# A minibinder against FabZ, mutation by mutation

The starting design, a 64-residue minibinder, laid its first strand along a strand of FabZ and its second helix against a FabZ helix and nearby loops. All structures and binding effects described here were computed, not measured.

Target sequence: MMQQELPITDISNLIPQKTPFVMVDTLMDFSSNHVVSSFKISEKNLFLINNSLSESGLIENMAQTVALHTGYDFFIKNEQAPTGYIGSIKKVTILKLPLLNEIITTKVDILYEFNGVTMVAVKVLNAKNEEIASGEMKTVIAN

Starting design: ETVRELRRKYRGRTPRYAAEVEVIDANGEELVAGPIPNPPSDFSTLFILELDERIREARRRRRR

This is the structural model for those sequences.
Amino acid sequence: MMQQELPITDISNLIPQKTPFVMVDTLMDFSSNHVVSSFKISEKNLFLINNSLSESGLIENMAQTVALHTGYDFFIKNEQAPTGYIGSIKKVTILKLPLLNEIITTKVDILYEFNGVTMVAVKVLNAKNEEIASGEMKTVIAN
Amino acid sequence: ETVRELRRKYRGRTPRYAAEVEVIDANGEELVAGPIPNPPSDFSTLFILELDERIREARRRRRR
């Protein structure tokens, strides 16, 4: 199976969410312990409120970026990605809500993984490279 | 709406799983803290929508 070169703009097979719940557009960077996504906030987005992406939309973008790492990791192994879900959201601090038409960049560092549980640090940057949200998440692979 | 249909499907069940959540706003104030039910399987979308409702409710209370 041939691996696609980054960035990857068709991520439909890399995460379980489907329209209209998809909160990531592009896989920008990947390694064994790192992933970066980008996302343009569109007027049709479910989490858009008063021209701003809501806090829950940001958190979902973070969660889907974490899922994107797992999805791509299994994709390059030619394996079906397992279903995962959030076990905890710790100290997620939201400093700014991005606006309609902004592009945000979400960076995830995998701190450790054990027995199907992954602990990550997440940050979201706006187009000015300002950190607008950060936090730690624990995800769990379900069977 | 899709959210209400998902909640209806889960209604009447006692979830044994919860995700521990802490979301903090720009002023250092907690918007959400504590466990939020996170039923297994395909209900992960329900979790984030429930979180969204709790955030909205917290914002309404702080404006009173």
């Amino acid at each position: 199976m041939m691996q696609q070169e980054l960035p990857i703009t068709d991520i439909s097979n890399l995460i379980p969410q489907k329209t209209p719940f998809v909160m990531v557009d592009t896989l920008m960077d990947f390694s064994s312990n790192h992933v970066v996504s980008s996302f343009k906030i569109s007027e049709k987005n479910l989490f858009l409120i008063n021209n701003s992406l809501s806090e829950s939309g940001l958190i979902e973008n973070m969660a889907q970026t974490v899922a994107l790492h797992t999805g791509y990791d299994f994709f390059i192994k030619n394996e079906q990605a397992p279903t995962g879900y959030i076990g905890s959201i710790k100290k997620v601090t939201i400093l700014k809500l991005p606006l309609l038409n902004e592009i945000i960049t979400t960076k995830v560092d995998i701190l450790y993984e054990f027995n199907g549980v992954t602990m990550v640090a997440v940050k979201v940057l706006n187009a000015k490279n300002e950190e607008i949200a950060s936090g730690e998440m624990k995800t769990v692979i379900a069977n | 709406e899709t959210v209400r249909e998902l909640r209806r499907k889960y209604r009447g069940r006692t979830p044994r799983y919860a995700a521990e959540v802490e979301v903090i706003d720009a002023n250092g104030e907690e918007l959400v803290a504590g466990p939020i039910p996170n039923p297994p399987s395909d209900f992960s979308t329900l979790f984030i929508l429930e979180l969204d409702e709790r955030i909205r409710e917290a914002r309404r209370r702080r404006r009173r």

Binder Glu20, Glu22, Ile24 and Ala26 formed backbone hydrogen bonds along the target from Gly87 to Ile94. On the binder's helix, Thr45 touched target Phe21, while Ile48 and Leu49 met target Phe47. Farther along, binder Asp52 hydrogen-bonded to target Ser56, and binder Arg59 formed a salt bridge with target Glu55.

Every mutation was made in the binder. Each variant was built on and compared with the current lead, the best design up to that point.

## Variant 1: E1M and I48T

With E1M and I48T, predicted affinity increased greatly, and the variant became the current lead. Binder Ile48 had rested against target Phe47, Ile59 and Glu60. Threonine traded Ile59 for target Ser56 and hydrogen-bonded to Glu60, plausibly suiting that carboxylate better than a hydrocarbon did. At the binder's N-terminus, Met1 reached target Phe21, whereas Glu1 had no stable partner. Either mutation could have contributed.

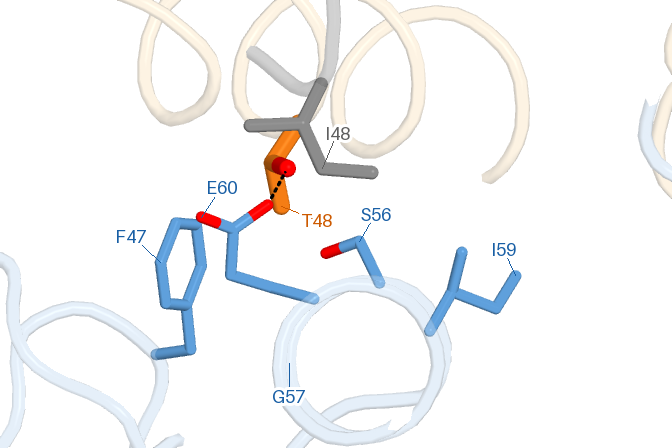
I48T among target Phe47, Ser56, Ile59 and Glu60, with the old side chain gray, the new one orange and target residues blue. Dashes in these pictures mark polar contacts in a single prediction; some don't hold up in repeat predictions, and the text doesn't count them.

## Variant 2: V3R, A26S and D52N

Together, V3R, A26S and D52N were predicted to be very harmful. The complex could not be modelled reliably, leaving only the old contacts as clues. Binder Val3, in the first helix, had touched target Phe21 and Leu46, an unpromising place for a charge. Binder Ala26 had lain against target Leu95, and Asp52 had bonded to target Ser56.

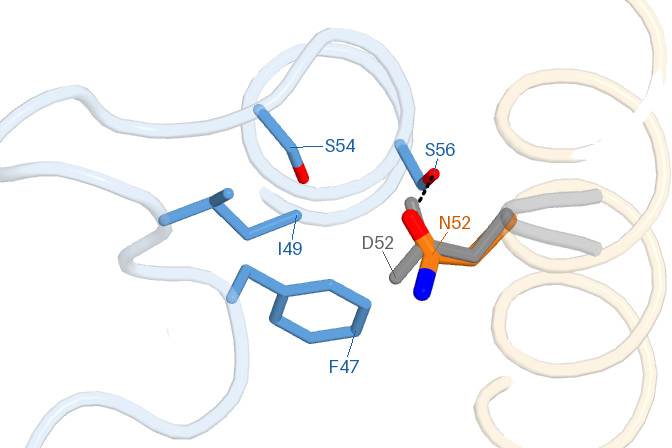
D52N with target Phe47, Ile49, Ser54 and Ser56.

## Variant 3: A19V, S44G and T45S

The combination of A19V, S44G and T45S was predicted to be harmless but no real improvement, so it was not kept. On the binder's strand, Val19 touched target Ser88 where alanine had touched Ile86. On its helix, Gly44 lost serine's hydrogen bonds to target Gln17 and Glu60, while binder Ser45 gained one to that glutamate. Loss and gain may have cancelled.

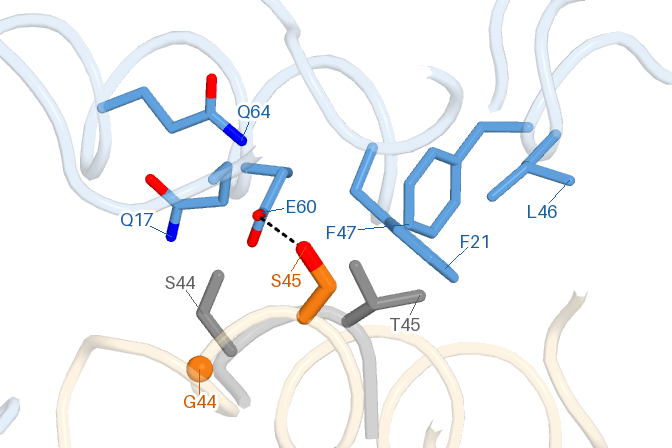
T45S and S44G near target Gln17, Phe21, Phe47 and Glu60.

## Variant 4: V21P and L51I

V21P with L51I had a negative predicted effect. Binder Pro21 lost most of valine's contact with target Ile89, and neighboring Glu20 lost its backbone bond to that residue. Proline restricts the backbone and lacks an amide hydrogen, so it probably distorted the strand. In the binder's helix, Ile51 kept target Ile59 but lost Ser56, another possible cost.

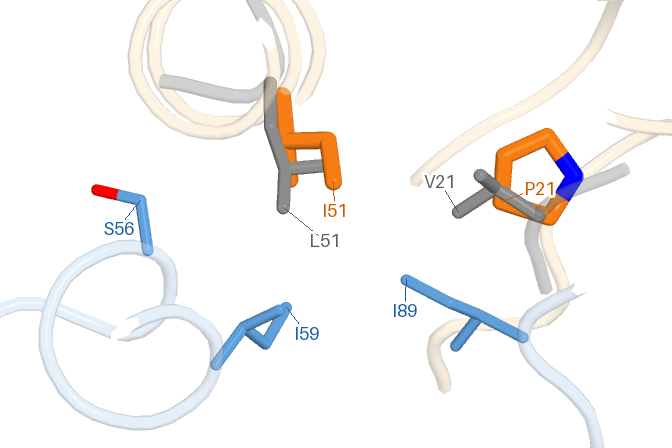
L51I and V21P beside target Ser56, Ile59 and Ile89.

## Variant 5: E22D

E22D was predicted to be helpful and was carried into the current lead. Binder Asp22 preserved the strand's backbone bonds to target Ile89, Lys91 and Val92, but no longer leaned on Lys91 as the longer glutamate had. The charge was unchanged, and the contacts do not explain the gain.

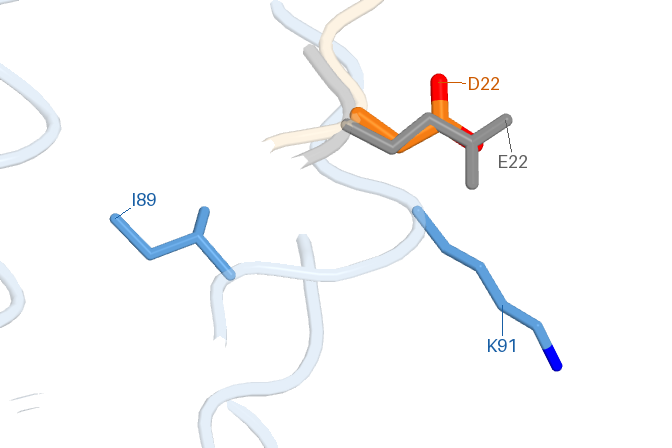
E22D alongside target Ile89 and Lys91.

## Variant 6: R59E

Predicted affinity decreased sharply with R59E. Binder Arg59, late in the second helix, had formed a salt bridge with target Glu55. Glutamate put a second negative charge there instead, and the switch from attraction to repulsion is the likely cause.

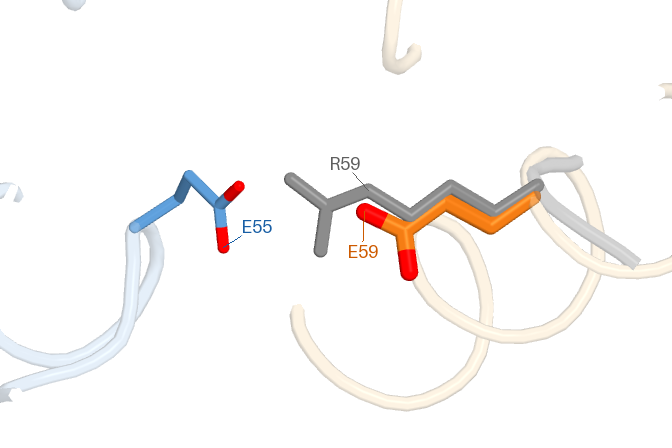
R59E and target Glu55.

## Variant 7: A26L and N38I

The predicted effect of A26L and N38I, both in loops, was strongly negative. In the current lead, binder Ala26 touched target Leu97 and bonded through its backbone to target Glu55. Leucine lost that bond and added packing against target Ile94. Likewise, binder Ile38 gained target Tyr85 but lost asparagine's bond to the target Ile86 backbone. Extra hydrophobic contact apparently did not make up for the hydrogen bonds.

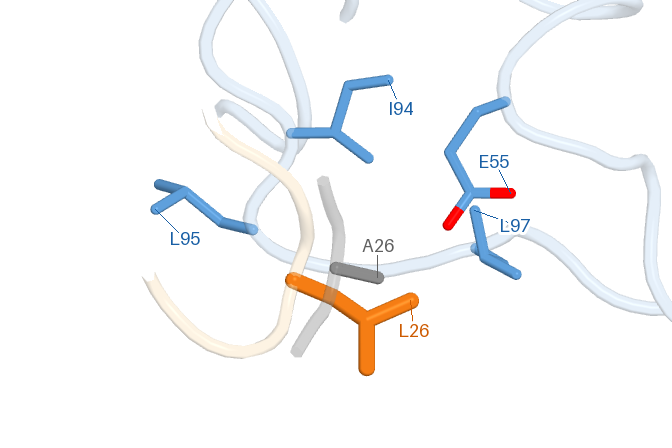
A26L near target Glu55, Ile94, Leu95 and Leu97.

## Variant 8: S44R

S44R was predicted to be very harmful. Binder Ser44, early in the second helix, had hydrogen-bonded to target Gln17 and Glu60. Arginine made neither bond and lay against target Ala63 and Ile86. Despite the nearby glutamate, the site seems to suit a short polar group better than a long, positively charged one.

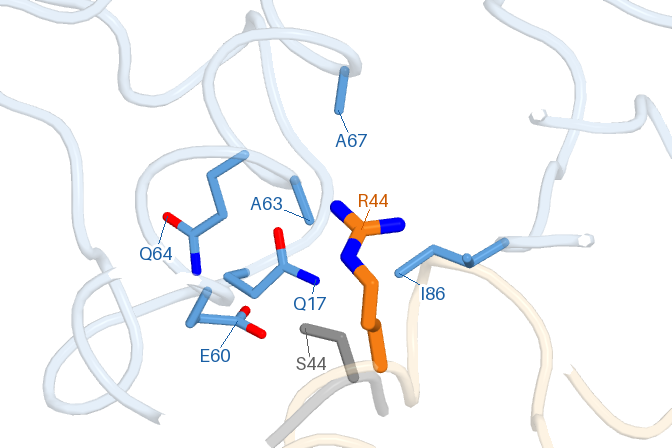
S44R among target Gln17, Glu60, Ala63 and Ile86.

## Variant 9: I55S

I55S brought a large decrease in predicted affinity. Binder Ile55 had only grazed target Glu55 and Ser56, and serine made no lasting contact, so little was lost directly. However, binder Ser44 and Asp52 lost their bonds to target Glu60 and Ser56, respectively. Isoleucine may help hold the second helix in position.

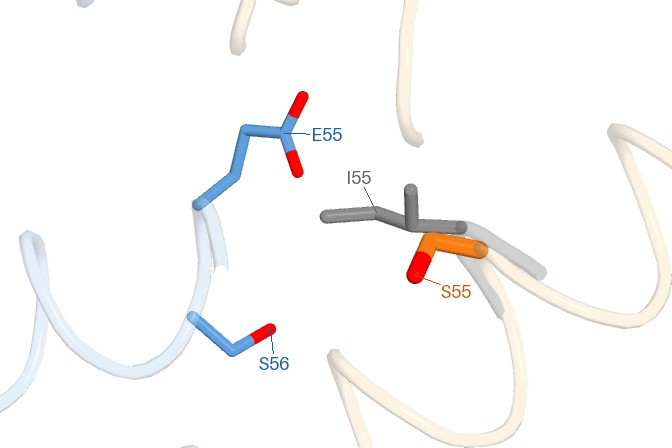
I55S with target Glu55 and Ser56.

## Variant 10: T48V

For T48V, the predicted effect was strongly negative. Binder Val48 touched target Phe47, Ser56 and Glu60, just as threonine had, but could not hydrogen-bond to Glu60. Valine has nearly threonine's shape, with a methyl replacing the hydroxyl, so this comparison suggests that the hydroxyl itself mattered.

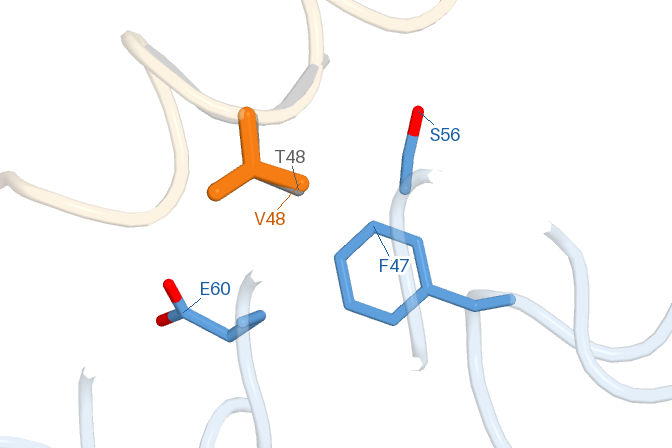
T48V beside target Phe47, Ser56 and Glu60.

## Variant 11: Y17F and T45S

Pairing Y17F with T45S was predicted to be highly harmful. In a binder loop, Tyr17 had touched target Tyr85 and Val140, and phenylalanine kept only Tyr85. Binder Ser45 still met target Phe21, as threonine had. T45S was tolerated in variant 3, which casts suspicion on Y17F, although there the serine had a bond to target Glu60 that was absent here.

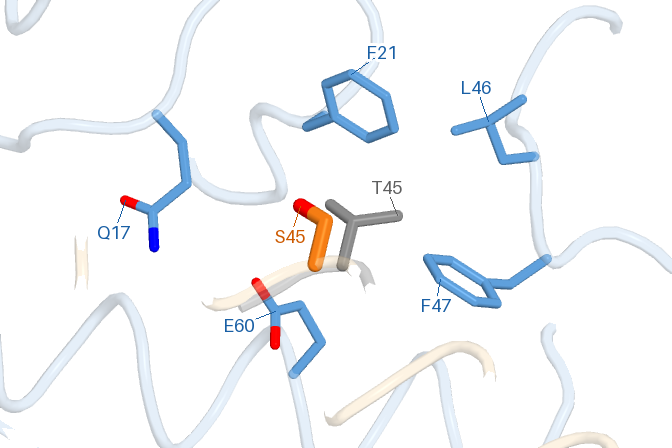
T45S near target Phe21, Leu46, Phe47 and Glu60.

## Variant 12: N38F

Predicted affinity decreased with N38F. The ring of binder Phe38 lay against target Tyr85 and Ile86 but could not replace asparagine's hydrogen bond to the Ile86 backbone. This echoed N38I without a second mutation, suggesting that the loop benefits from a polar side chain here.

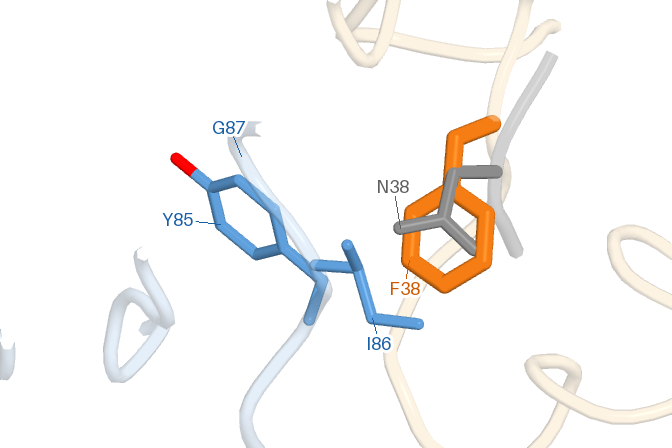
N38F with target Tyr85, Ile86 and Gly87.

## Variant 13: S41T

S41T had a strongly negative predicted effect. Binder Ser41, in the loop before the second helix, had bonded through its backbone to target Gln17 and Gly84, and through its hydroxyl to the Gly84 backbone. Threonine kept all of these and also touched target Tyr85, so its contacts leave the loss unexplained. Its branched side chain may have strained the loop.

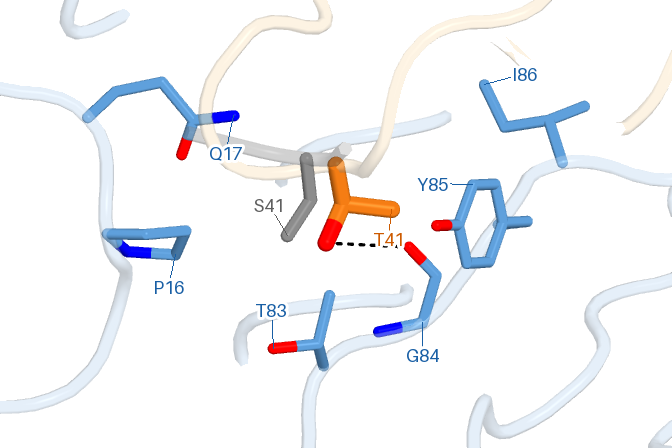
S41T among target Gln17, Thr83, Gly84 and Tyr85.

## Variant 14: D22T, P40V and S41N

D22T, P40V and S41N were jointly predicted to be harmful. Binder Thr22 preserved the strand pairing and added packing against target Lys91. In the binder's loop, Val40 only brushed target Tyr85, where proline had rested, and Asn41 lost serine's bonds to target Gln17 and Gly84. The loosened loop is the likelier cause, though no mutation was isolated.

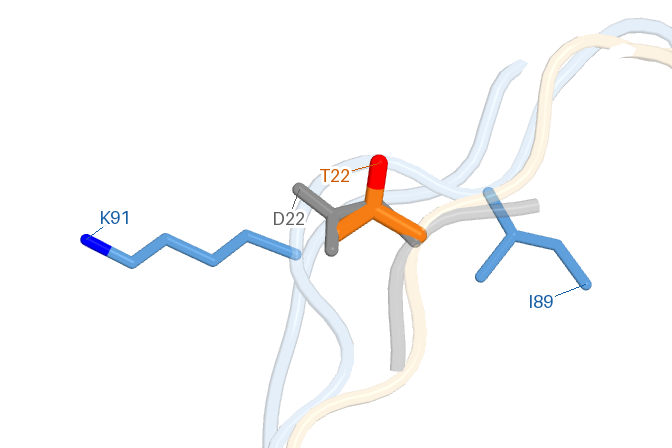
D22T alongside target Ile89 and Lys91.

## Variant 15: A18Y and S44K

With A18Y and S44K, predicted affinity decreased steeply, and no trustworthy bound structure emerged. On the binder's strand, Ala18 had scarcely reached target Gly87, while on its helix Ser44 had bonded to target Gln17 and Glu60. Lysine may have fitted as poorly as arginine did, but the bulky tyrosine could also have interfered.

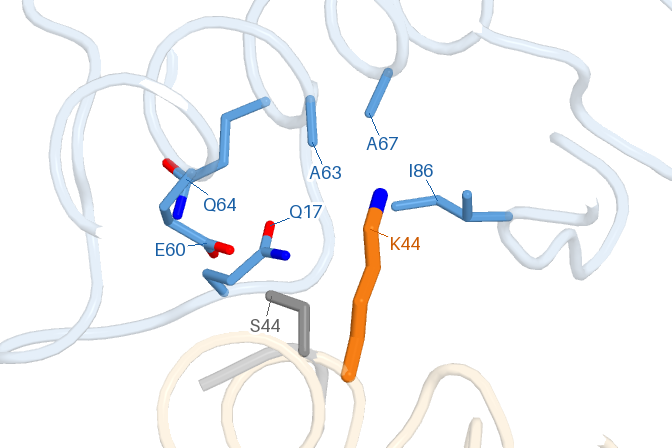
S44K with target Gln17, Glu60, Ala63 and Ile86.

## Variant 16: A26S, I55E and R56D

The set A26S, I55E and R56D was predicted to be very harmful, and the binder's placement was too uncertain to read new contacts. Previously, binder Ala26 had met target Glu55 and Leu97, binder Ile55 had skimmed target Glu55 and Ser56, and binder Arg56 had skimmed target Ile49. The more acidic helix may have been repelled by target Glu55, though A26S cannot be cleared.

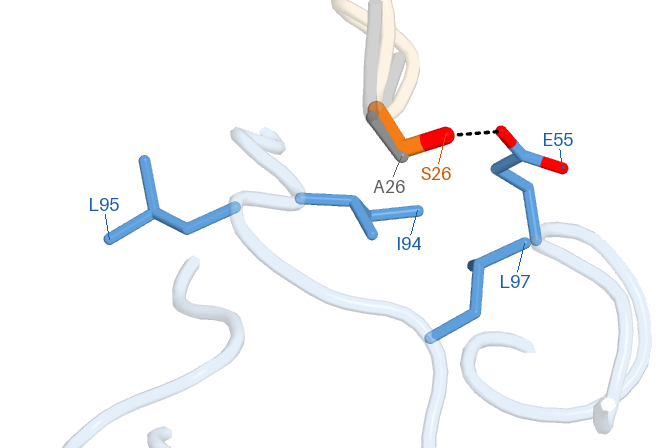
A26S near target Glu55, Ile94, Leu95 and Leu97.

## Variant 17: S41L

The predicted effect of S41L was negative. Binder Leu41 kept the backbone bonds to target Gln17 and Gly84 and reached target Tyr85 and Ile86, but lost the hydroxyl's bond to Gly84. It cost less than threonine, which was smaller and kept that bond, so neither size nor hydrogen bonding alone explains the preference for serine.

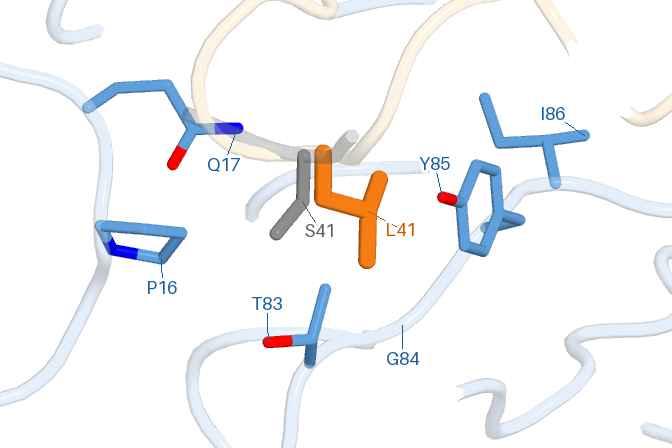
S41L among target Gln17, Gly84, Tyr85 and Ile86.

## Variant 18: P35T, P40V and T45I

Predicted affinity increased with P35T, P40V and T45I, and this variant became the current lead. Binder Thr45 had touched only target Phe21, while isoleucine also reached target Phe47 and Glu60, plausibly covering that aromatic patch more fully. Binder Val40 kept proline's contact with target Tyr85, and position 35, on the binder's second strand, had no stable target partner before or after. T45I offers the clearest explanation, but was not tested alone.

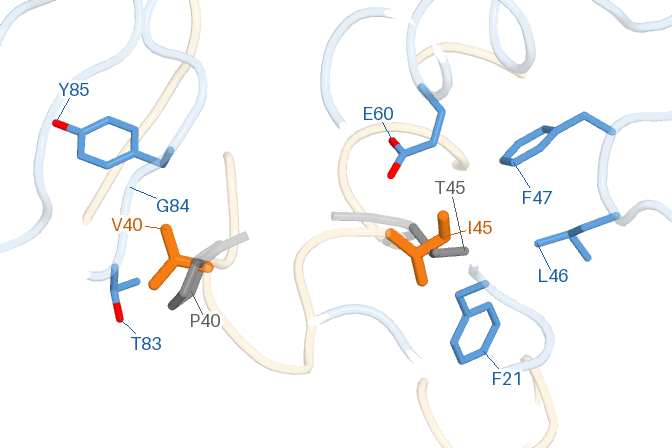
T45I and P40V with target Phe21, Phe47, Glu60 and Tyr85.

## Variant 19: V40Y and D52T

V40Y with D52T was predicted to be highly harmful. Binder Tyr40 lost valine's contact with target Tyr85. Binder Thr52 still hydrogen-bonded to target Ser56, but lost aspartate's packing there and its bond to target Ser54. A carboxylate can probably bridge the two serines better than one hydroxyl can, although either mutation could account for the loss.

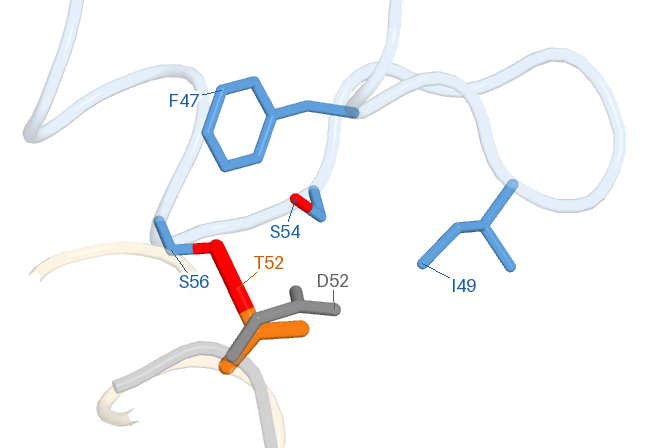
D52T beside target Phe47, Ile49, Ser54 and Ser56.

## The final design

Variant 18 was the best overall, with predicted affinity far above that of the starting design. It carried E1M, E22D, P35T, P40V, T45I and I48T, and its interface was modelled with confidence.

Final sequence: MTVRELRRKYRGRTPRYAAEVDVIDANGEELVAGTIPNPVSDFSILFTLELDERIREARRRRRR

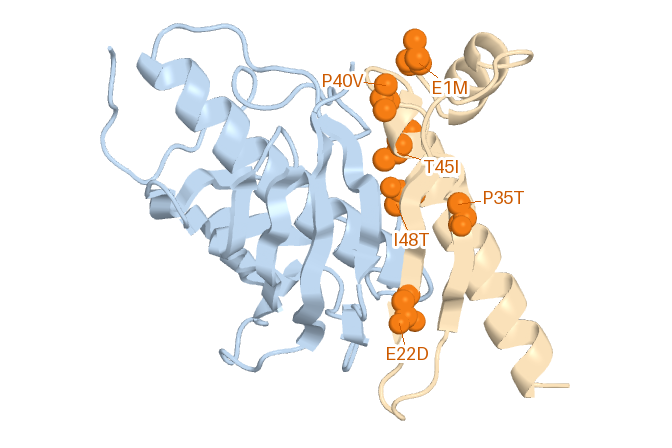
The whole final complex, with FabZ pale blue, the binder pale orange and side chains that differ from the start as orange spheres.

## What FabZ wants from a binder

The predictions favor a binder strand whose backbone, from position 20 to 26, pairs with target Gly87 through Ile94. Aspartate was preferred to glutamate at binder position 22, for reasons that stayed unclear.

On the binder's helix, they favor a small hydrogen-bonding Ser44 toward target Gln17 and Glu60, the Thr48 hydroxyl toward target Glu60, Asp52 toward target Ser54 and Ser56, and a positive Arg59 opposite target Glu55. Hydrophobic binder residues Val3, Leu6, Ile45 and Leu49 covered the patch formed by target Phe21, Leu46 and Phe47. Binder Ile55 mattered despite its light contact. In the binder's loops, Asn38 and Ser41, which bonded to the target backbone in earlier leads, outperformed every replacement tried. Support for binder Ile45 and Asp52 is less direct, since those positions changed only alongside others.

The predictions argue against negative charge at binder position 59, long basic side chains at 44, loss of the hydroxyl at 48, serine at 55, hydrophobic replacements at 38 and larger residues at 41. Proline within the pairing strand is probably best avoided too.